The target is hemagglutinin from Lactiplantibacillus plantarum.

Target sequence: MWDDVKPTQPDNPKSKIPKSFELDVNGEKIWVNPNATKHMVEYSRRKVIPEGEITESQKITEQQLLTSLRAAVKEAMSRGYTYEVPIRIDNWELIFSSPRRVGQLPVLIHARYIP

Starting minibinder sequence: MTEEQKKATIEFFREVKRSGIEKDSLEAFLLFKAWAAANPEKVPPGSPGVNYLLGLELFEEWEAQQ

This is the structural model for those sequences.
Amino acid sequence: MWDDVKPTQPDNPKSKIPKSFELDVNGEKIWVNPNATKHMVEYSRRKVIPEGEITESQKITEQQLLTSLRAAVKEAMSRGYTYEVPIRIDNWELIFSSPRRVGQLPVLIHARYIP
Amino acid sequence: MTEEQKKATIEFFREVKRSGIEKDSLEAFLLFKAWAAANPEKVPPGSPGVNYLLGLELFEEWEAQQ
């Protein structure tokens, strides 16, 4: 999983999930935007008070989220996703958007984990 | 974004909030997409996804100043 994650911004506060990162799925890459990672951190910190430091349980949850996200994105790529059209895969609510500029990666603008 | 576009986008998110809809929810995105399609002059060139993210950032900055 970590070999497939290339941070493009520092970690979210009190989290090990980067604010944004490139996700590599078998050579096909997307950029995971801060709006998407915000939802992941909200989930991983759901049992921690706002002032609380990152816990070991949170770190494990975050690793599981990233692994699960990669699998969901892989499935989305296999099915073929449409930009700007929400897709639900497993427990993930995903929205992809076109690259911001020619030559840039598609953007995952929304990634909410809803168990 | 022009100042007019910023004002319109902030008002869009204010209405979403008044309706009890989370600004970063799936529903808010679908409303934004429909609104931007109906009001193309109120958003900059670009995809609905990119403009939604810009709008979220703008609205959050505006809220922080209130």
């Amino acid at each position: 999983m970590w070999d497939d994650v290339k941070p493009t911004q520092p970690d979210n506060p009190k989290s090990k999930i980067p604010k944004s990162f490139e996700l590599d799925v078998n050579g096909e890459k997307i950029w995971v935007n801060p709006n998407a990672t915000k939802h992941m951190v909200e989930y991983s910190r759901r049992k921690v008070i706002p002032e609380g430091e990152i816990t070991e349980s949170q770190k494990i949850t975050e690793q599981q989220l990233l692994t699960s996200l990669r699998a969901a994105v892989k499935e989305a790529m296999s099915r073929g996703y449409t930009y700007e059209v929400p897709i639900r895969i497993d427990n993930w609510e995903l929205i992809f958007s076109s690259p911001r500029r020619v030559g840039q990666l598609p953007v995952l603008i929304h990634a909410r984990y809803i168990p | 974004m022009t100042e007019e576009q910023k004002k319109a986008t902030i008002e869009f998110f204010r209405e979403v909030k008044r309706s009890g809809i989370e600004k970063d929810s799936l529903e808010a995105f679908l409303l934004f997409k429909a609104w931007a399609a109906a009001n193309p002059e109120k958003v900059p060139p670009g995809s609905p996804g990119v403009n939604y993210l810009l709008g979220l950032e703008l609205f959050e900055e505006w809220e922080a100043q209130q």

All structures and binding effects described here are predicted by computation, and none has been measured in a laboratory.

## Design 1: D24W

Is D24W predicted to strengthen the binder's hold on the target? No, modelled binding gets weaker, and the starting design remains the reference, the best so far.

In a binder loop, D24 forms a salt bridge with target K38, rests against target H39 and makes a backbone hydrogen bond to it, despite the like charge of target E42 nearby. With tryptophan, the binder cannot be placed reliably. Losing the charge pairing and adding a bulky ring could both contribute.

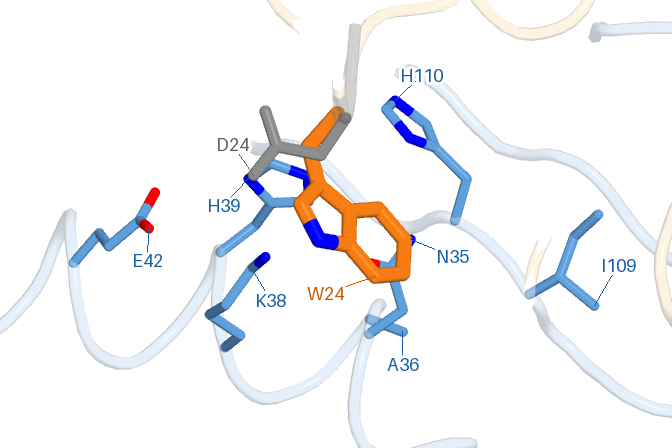
D24W is laid onto the earlier design's pose near target K38, H39 and E42, with the old side chain gray, the new one orange and target residues blue. These views use one predicted model apiece and draw its polar contacts as dashes; the text goes by what most predictions agree on, which may be fewer bonds.

## Design 2: G49S

Does G49S give the binder better predicted affinity than the reference has? No, computed affinity is poorer, so glycine stays.

G49, in the binder's third helix, makes a backbone hydrogen bond to target E84. The serine design has no dependable bound arrangement. Having no side chain, glycine may permit a close approach that even serine obstructs.

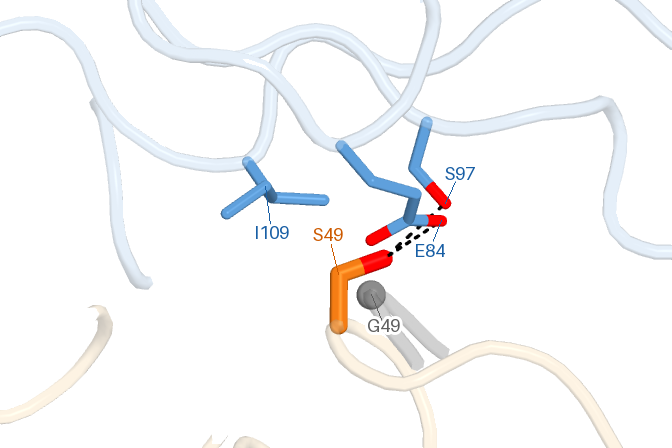
G49S is shown with target E84, S97 and I109.

## Design 3: L26M

Is L26M good or bad for predicted binding? It is good, and this design becomes the reference.

In the binder's second helix, L26 lies against target P86, E93 and I95, and methionine meets the same three residues. Its flexible, unbranched chain may fit this partly nonpolar patch more comfortably, but the contacts alone do not explain the gain.

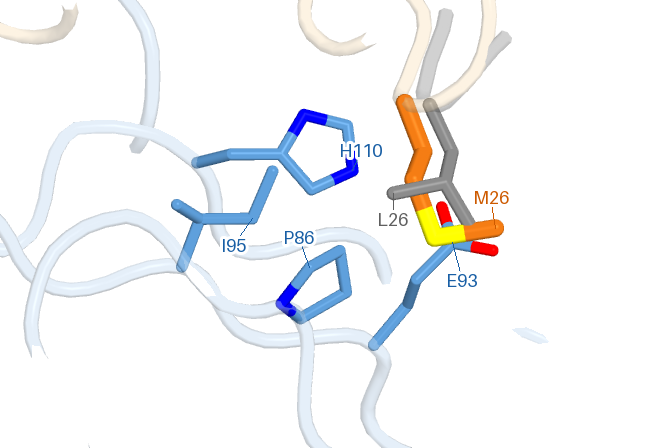
L26M appears beside target P86, E93, I95 and H110.

## Design 4: D24N/L56I

Does D24N/L56I impair modelled binding? Yes, severely, and neither replacement is kept.

In the reference, binder D24 pairs with target K38 and has backbone hydrogen bonds to target H39 and H110, while L56, in the binder's third helix, only grazes target N35. The new design yields no trustworthy complex. Asparagine resembles aspartate in size but lacks its charge, and isoleucine branches closer to the helix backbone than leucine. Either difference could matter.

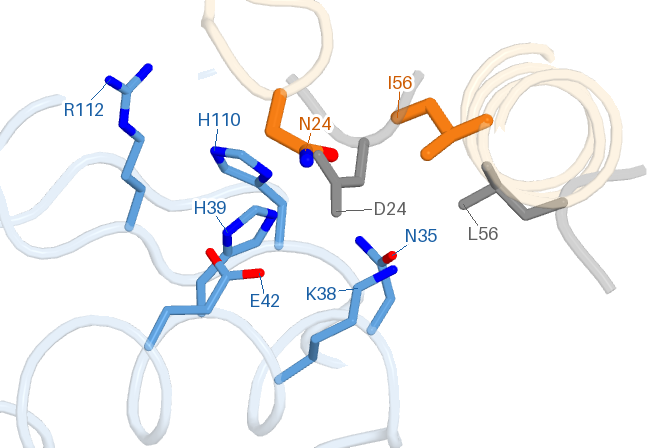
D24N/L56I is shown with target residues including N35, K38, H39 and H110.

## Design 5: M26V/F29Y

What happens to binding in the M26V/F29Y design? It is predicted to go up, and both replacements, in the binder's second helix, enter the reference.

V26 keeps methionine's contacts with target P86 and E93 but trades target I95 for H110. Y29 retains phenylalanine's packing against target E84, I95 and I109, adds P86, and hydrogen bonds to both the side chain and backbone of E84.

Elsewhere, binder G49 regains its backbone bond to target E84, while binder K33 stops packing against E84 and binder S47 loses a hydrogen bond to target S98. Tyrosine's hydroxyl seems suited to an acidic neighbor, but neither replacement can take sole credit.

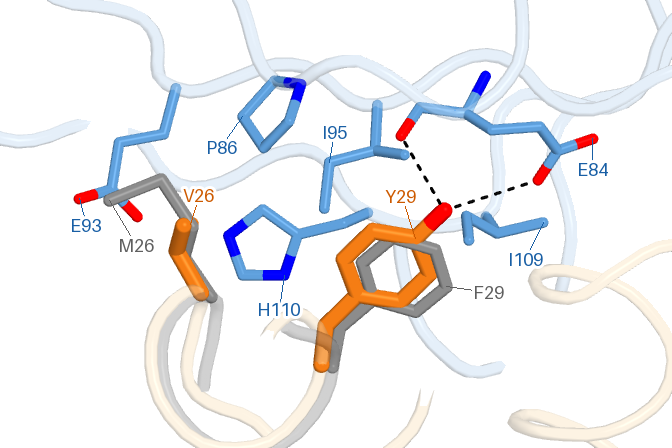
M26V/F29Y appears among target E84, P86, E93, I95, I109 and H110.

## Design 6: Y29F/S47A

Is Y29F/S47A expected to tighten the binder's grip? No, predicted binding stays roughly where it was, and the reference is unchanged.

Binder F29 still lies against target E84, I95 and I109, but gives up tyrosine's hydrogen bonds and its contact with target P86. In a binder loop, S47 hydrogen bonds to target S97, whereas alanine merely brushes that area. These bonds therefore seem dispensable here, although the two replacements could offset each other.

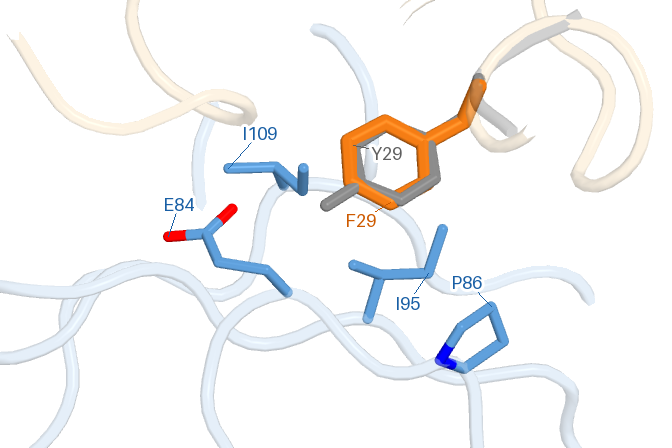
The Y29F replacement is shown with target E84, P86, I95 and I109.

## Design 7: Y52L

Does Y52L offer better computed affinity than the reference? No, predicted affinity is poorer, and tyrosine is retained.

Y52, in the binder's third helix, makes only glancing contact with target N35 and I109, and leucine keeps just the light touch on I109. So small a difference hardly explains the result. The aromatic ring may instead help support the binder's own structure.

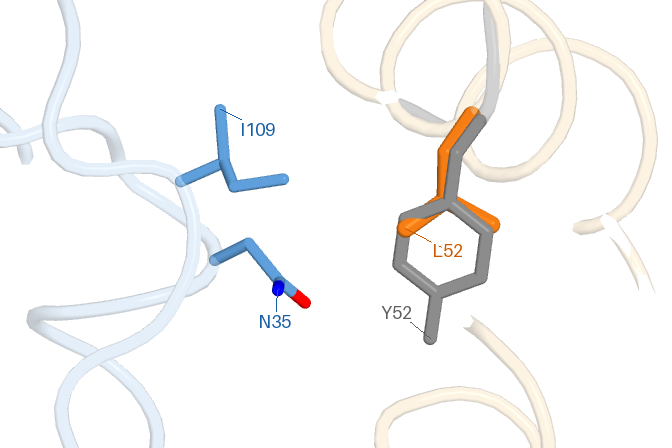
Y52L is drawn beside target N35 and I109.

## Design 8: Y29K

Is Y29K good or bad for modelled binding? It is very bad, so the reference keeps Y29.

This binder tyrosine sits against target P86, I95 and I109 while hydrogen bonding to target E84. Lysine could in principle pair with that glutamate, yet no convincing placement emerges. Since phenylalanine is tolerated, the likely requirement is an aromatic ring to cover the nonpolar patch, which a slender, charged chain does poorly.

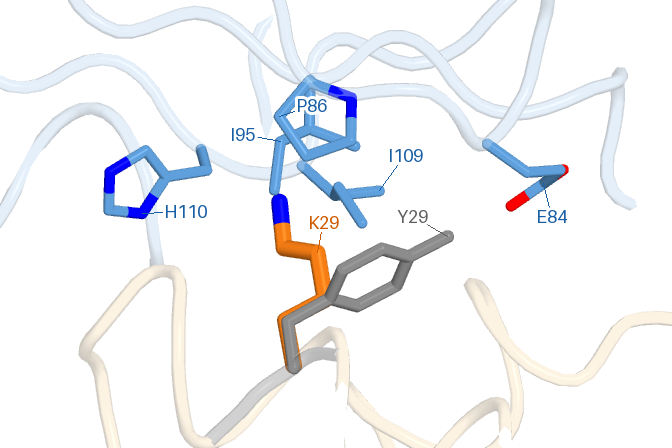
Y29K is overlaid on the earlier design's pose near target E84, P86, I95 and I109.

## Design 9: E22Q/D24N

Is E22Q/D24N predicted to impair binding? Yes, computed binding is impaired, and the pair is set aside.

Both replacements turn acids in a binder loop into neutral amides. Q22 loses the salt bridge to target R112 and finds no lasting partner. N24 keeps the packing and backbone hydrogen bond with target H39 but loses the packing and salt bridge with target K38. Charge pairing probably matters here, though the two losses cannot be weighed separately.

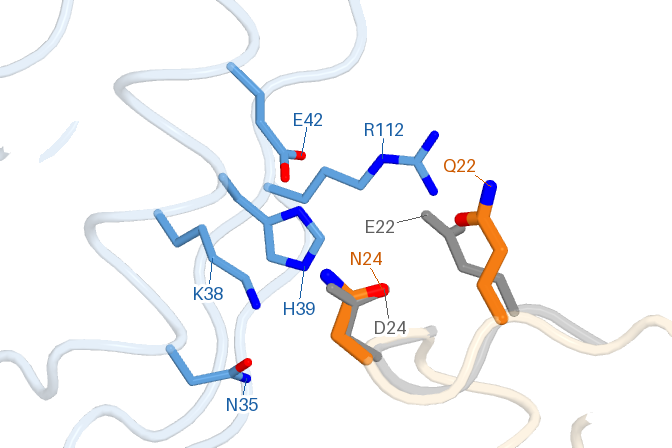
E22Q/D24N appears with target residues including K38, H39, E42 and R112.

## Design 10: A28G

What does A28G do to binding? Predicted binding goes up, and G28 joins the reference.

Neither alanine nor glycine makes sustained contact with the target from this spot in the binder's second helix, so the contacts offer no explanation. Glycine usually destabilizes helices, but here it might let the neighboring interface residues settle differently.

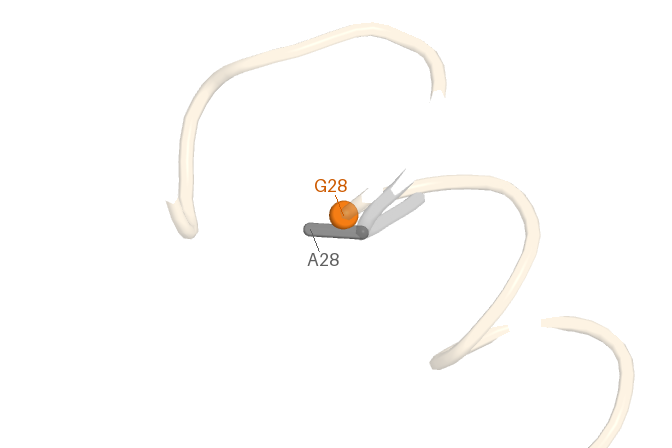
A28G is shown with no target residue close enough to be drawn.

## Design 11: S25A

Does S25A strengthen the binder's modelled hold on the target? No, predicted binding gets much weaker, and serine stays.

Binder S25, in the loop just before the second helix, only skims target H110 and R112, yet with alanine the binder's position becomes uncertain. Serine hydroxyls often cap the start of a helix, so this one may organize the loop that presents binder E22 and D24.

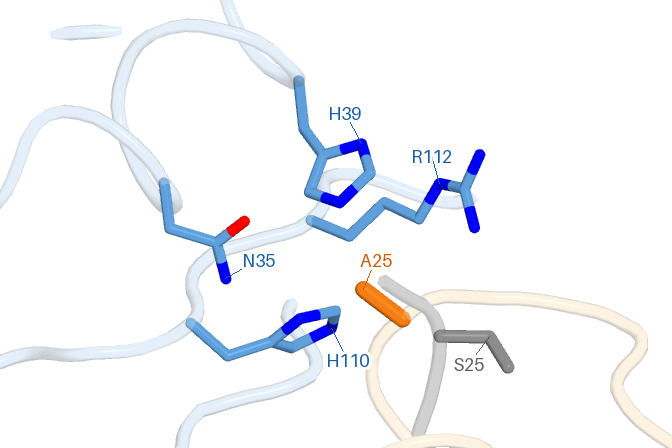
S25A is laid onto the earlier design's pose beside target N35, H39, H110 and R112.

## Design 12: P45N

Does P45N improve on the reference's predicted affinity? No, the two are about equal, and the replacement is not carried forward.

Neither proline nor asparagine engages the target consistently from this binder loop. Proline's ring restricts the backbone, but that rigidity appears unnecessary here.

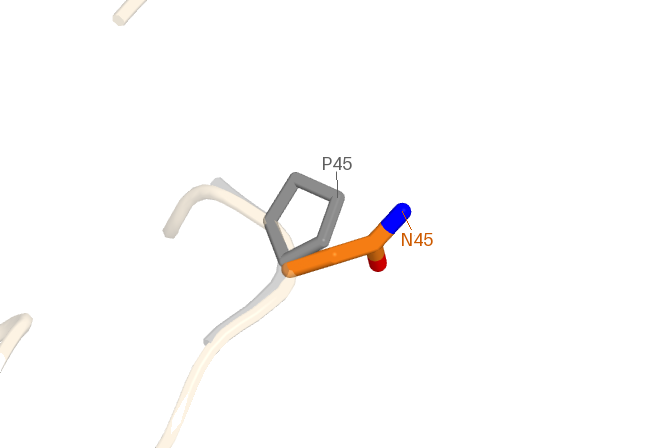
P45N is pictured without target residues, as none lies near enough.

## Design 13: E22T/L56H

Is E22T/L56H good or bad for computed binding? It is very bad, and the reference stands.

Threonine removes the binder loop's salt bridge to target R112. In the third helix, histidine turns leucine's faint contact with target N35 into a hydrogen bond. Elsewhere, binder Y29 stops packing against target P86. The missing charge pair is a plausible cause, though histidine may carry its own cost despite the new bond.

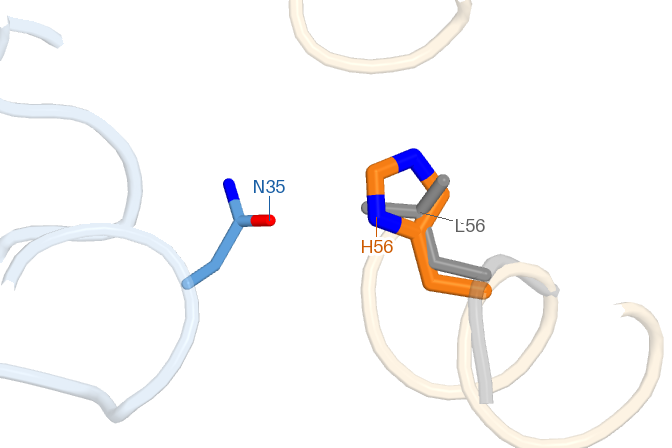
The L56H replacement is shown next to target N35.

## Design 14: E22I/K33L

Does E22I/K33L harm predicted binding? Yes, greatly, so neither replacement is adopted.

Binder I22 cannot form glutamate's salt bridge with target R112. K33, in the binder's second helix, hydrogen bonds to the backbone of target E84, a residue that leucine scarcely reaches. Binder D24 also loses its backbone bond to target H110. New hydrogen bonds from binder S47 and G49 to target S98 and S97, respectively, apparently cannot make up for exchanging two charged side chains for nonpolar ones.

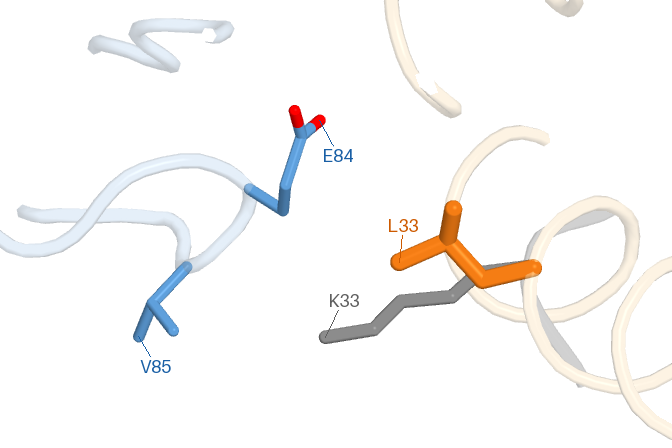
The K33L replacement appears with target E84 and V85.

## Design 15: E22D/S47A

What happens to binding with E22D/S47A? It is expected to drop sharply, and the reference keeps both original loop residues.

Binder D22 still forms a salt bridge with target R112, but binder A47 loses serine's hydrogen bond to target S97, and binder D24 no longer rests against target H39. Because S47A is tolerated alongside Y29F, suspicion falls on the shorter acid, which may pull its loop out of position. That remains an inference, as neither replacement is tested alone.

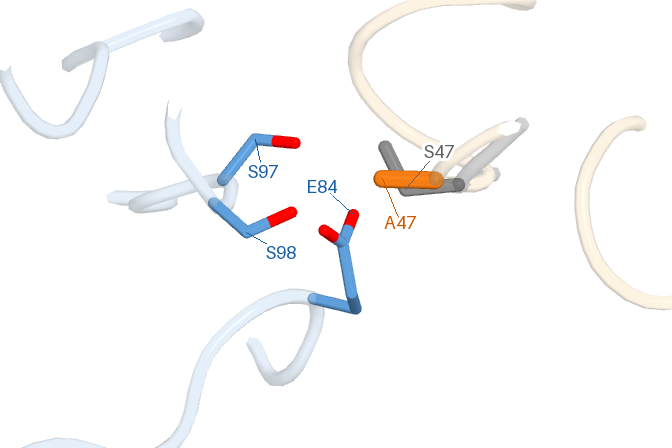
The S47A replacement is drawn with target E84, S97 and S98.

## Design 16: D24F

Is D24F predicted to make the binder hold on more firmly? No, modelled binding is far weaker, and aspartate remains.

In the reference, binder D24 nestles against target K38 and H39, with a salt bridge to K38 and backbone hydrogen bonds to H39 and H110. Phenylalanine leaves the complex without a reliable geometry. Like tryptophan and asparagine, it lacks the negative charge that this polar site seems to favor.

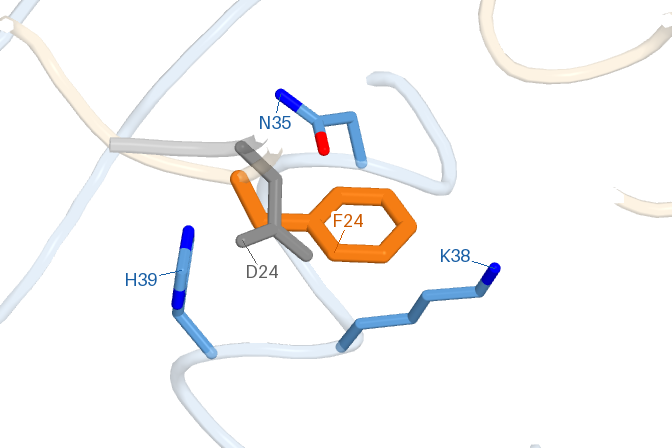
D24F is superimposed on the earlier design's pose near target N35, K38 and H39.

## Design 17: K23Y/L53I

Does K23Y/L53I give better modelled affinity than the reference has? Yes, predicted affinity is better, and both replacements are kept.

Binder loop position 23 has no persistent target contact as either lysine or tyrosine. In the third helix, I53 preserves leucine's packing against target N33 and I109 but leaves target N35, which binder L56 now presses against. The altered branching may improve the helix's fit, although an indirect contribution from Y23 cannot be excluded.

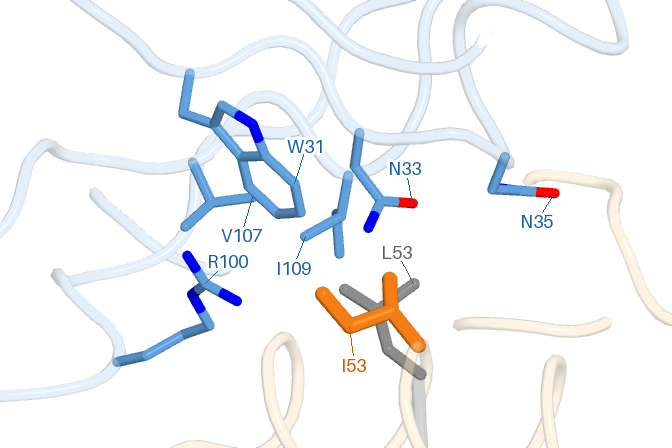
The L53I replacement is shown among target W31, N33, N35, R100, V107 and I109.

## What the predictions favor

Design 17 is the best overall, with far better predicted binding than the start. It carries K23Y/L26V/A28G/F29Y/L53I.

Final sequence: MTEEQKKATIEFFREVKRSGIEYDSVEGYLLFKAWAAANPEKVPPGSPGVNYILGLELFEEWEAQQ

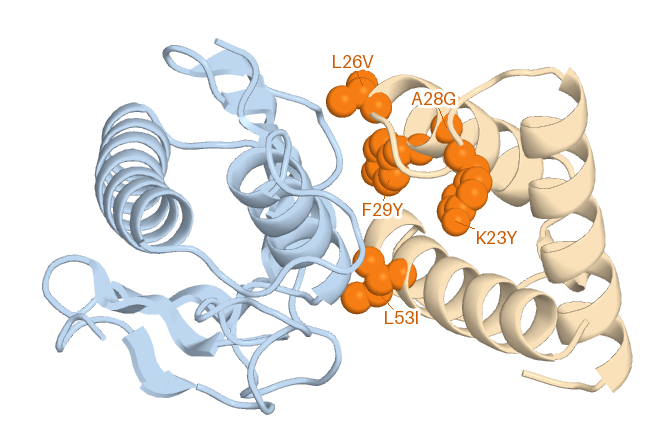
The whole final complex shows the target in pale blue and the binder in pale orange, with side chains that differ from the start as orange spheres.

The predictions favor an acidic binder loop, with E22 reaching target R112 and D24 engaging target K38, H39 and H110. Every design altering either acid fares worse, even with aspartate at 22, though that position is never changed alone. Binder E60 adds a second salt bridge to target K38, whose importance is untested.

They also favor nonpolar packing from the binder's helices: valine or methionine at 26 against target P86 and E93, an aromatic ring at 29 over target I95 and I109, and a branched aliphatic chain at 53 against target N33 and I109. Binder L30 and V50, never varied, meet target P86 and R100, respectively. Target E84 gathers hydrogen bonds from binder Y29, K33, S47 and G49, though not all seem essential.

In the binder, the results argue against neutral or bulky residues at 24, lysine at 29 and even a small side chain like serine's at 49. They also favor keeping S25, G28 and Y52, which influence predicted binding while making little or no contact with the target.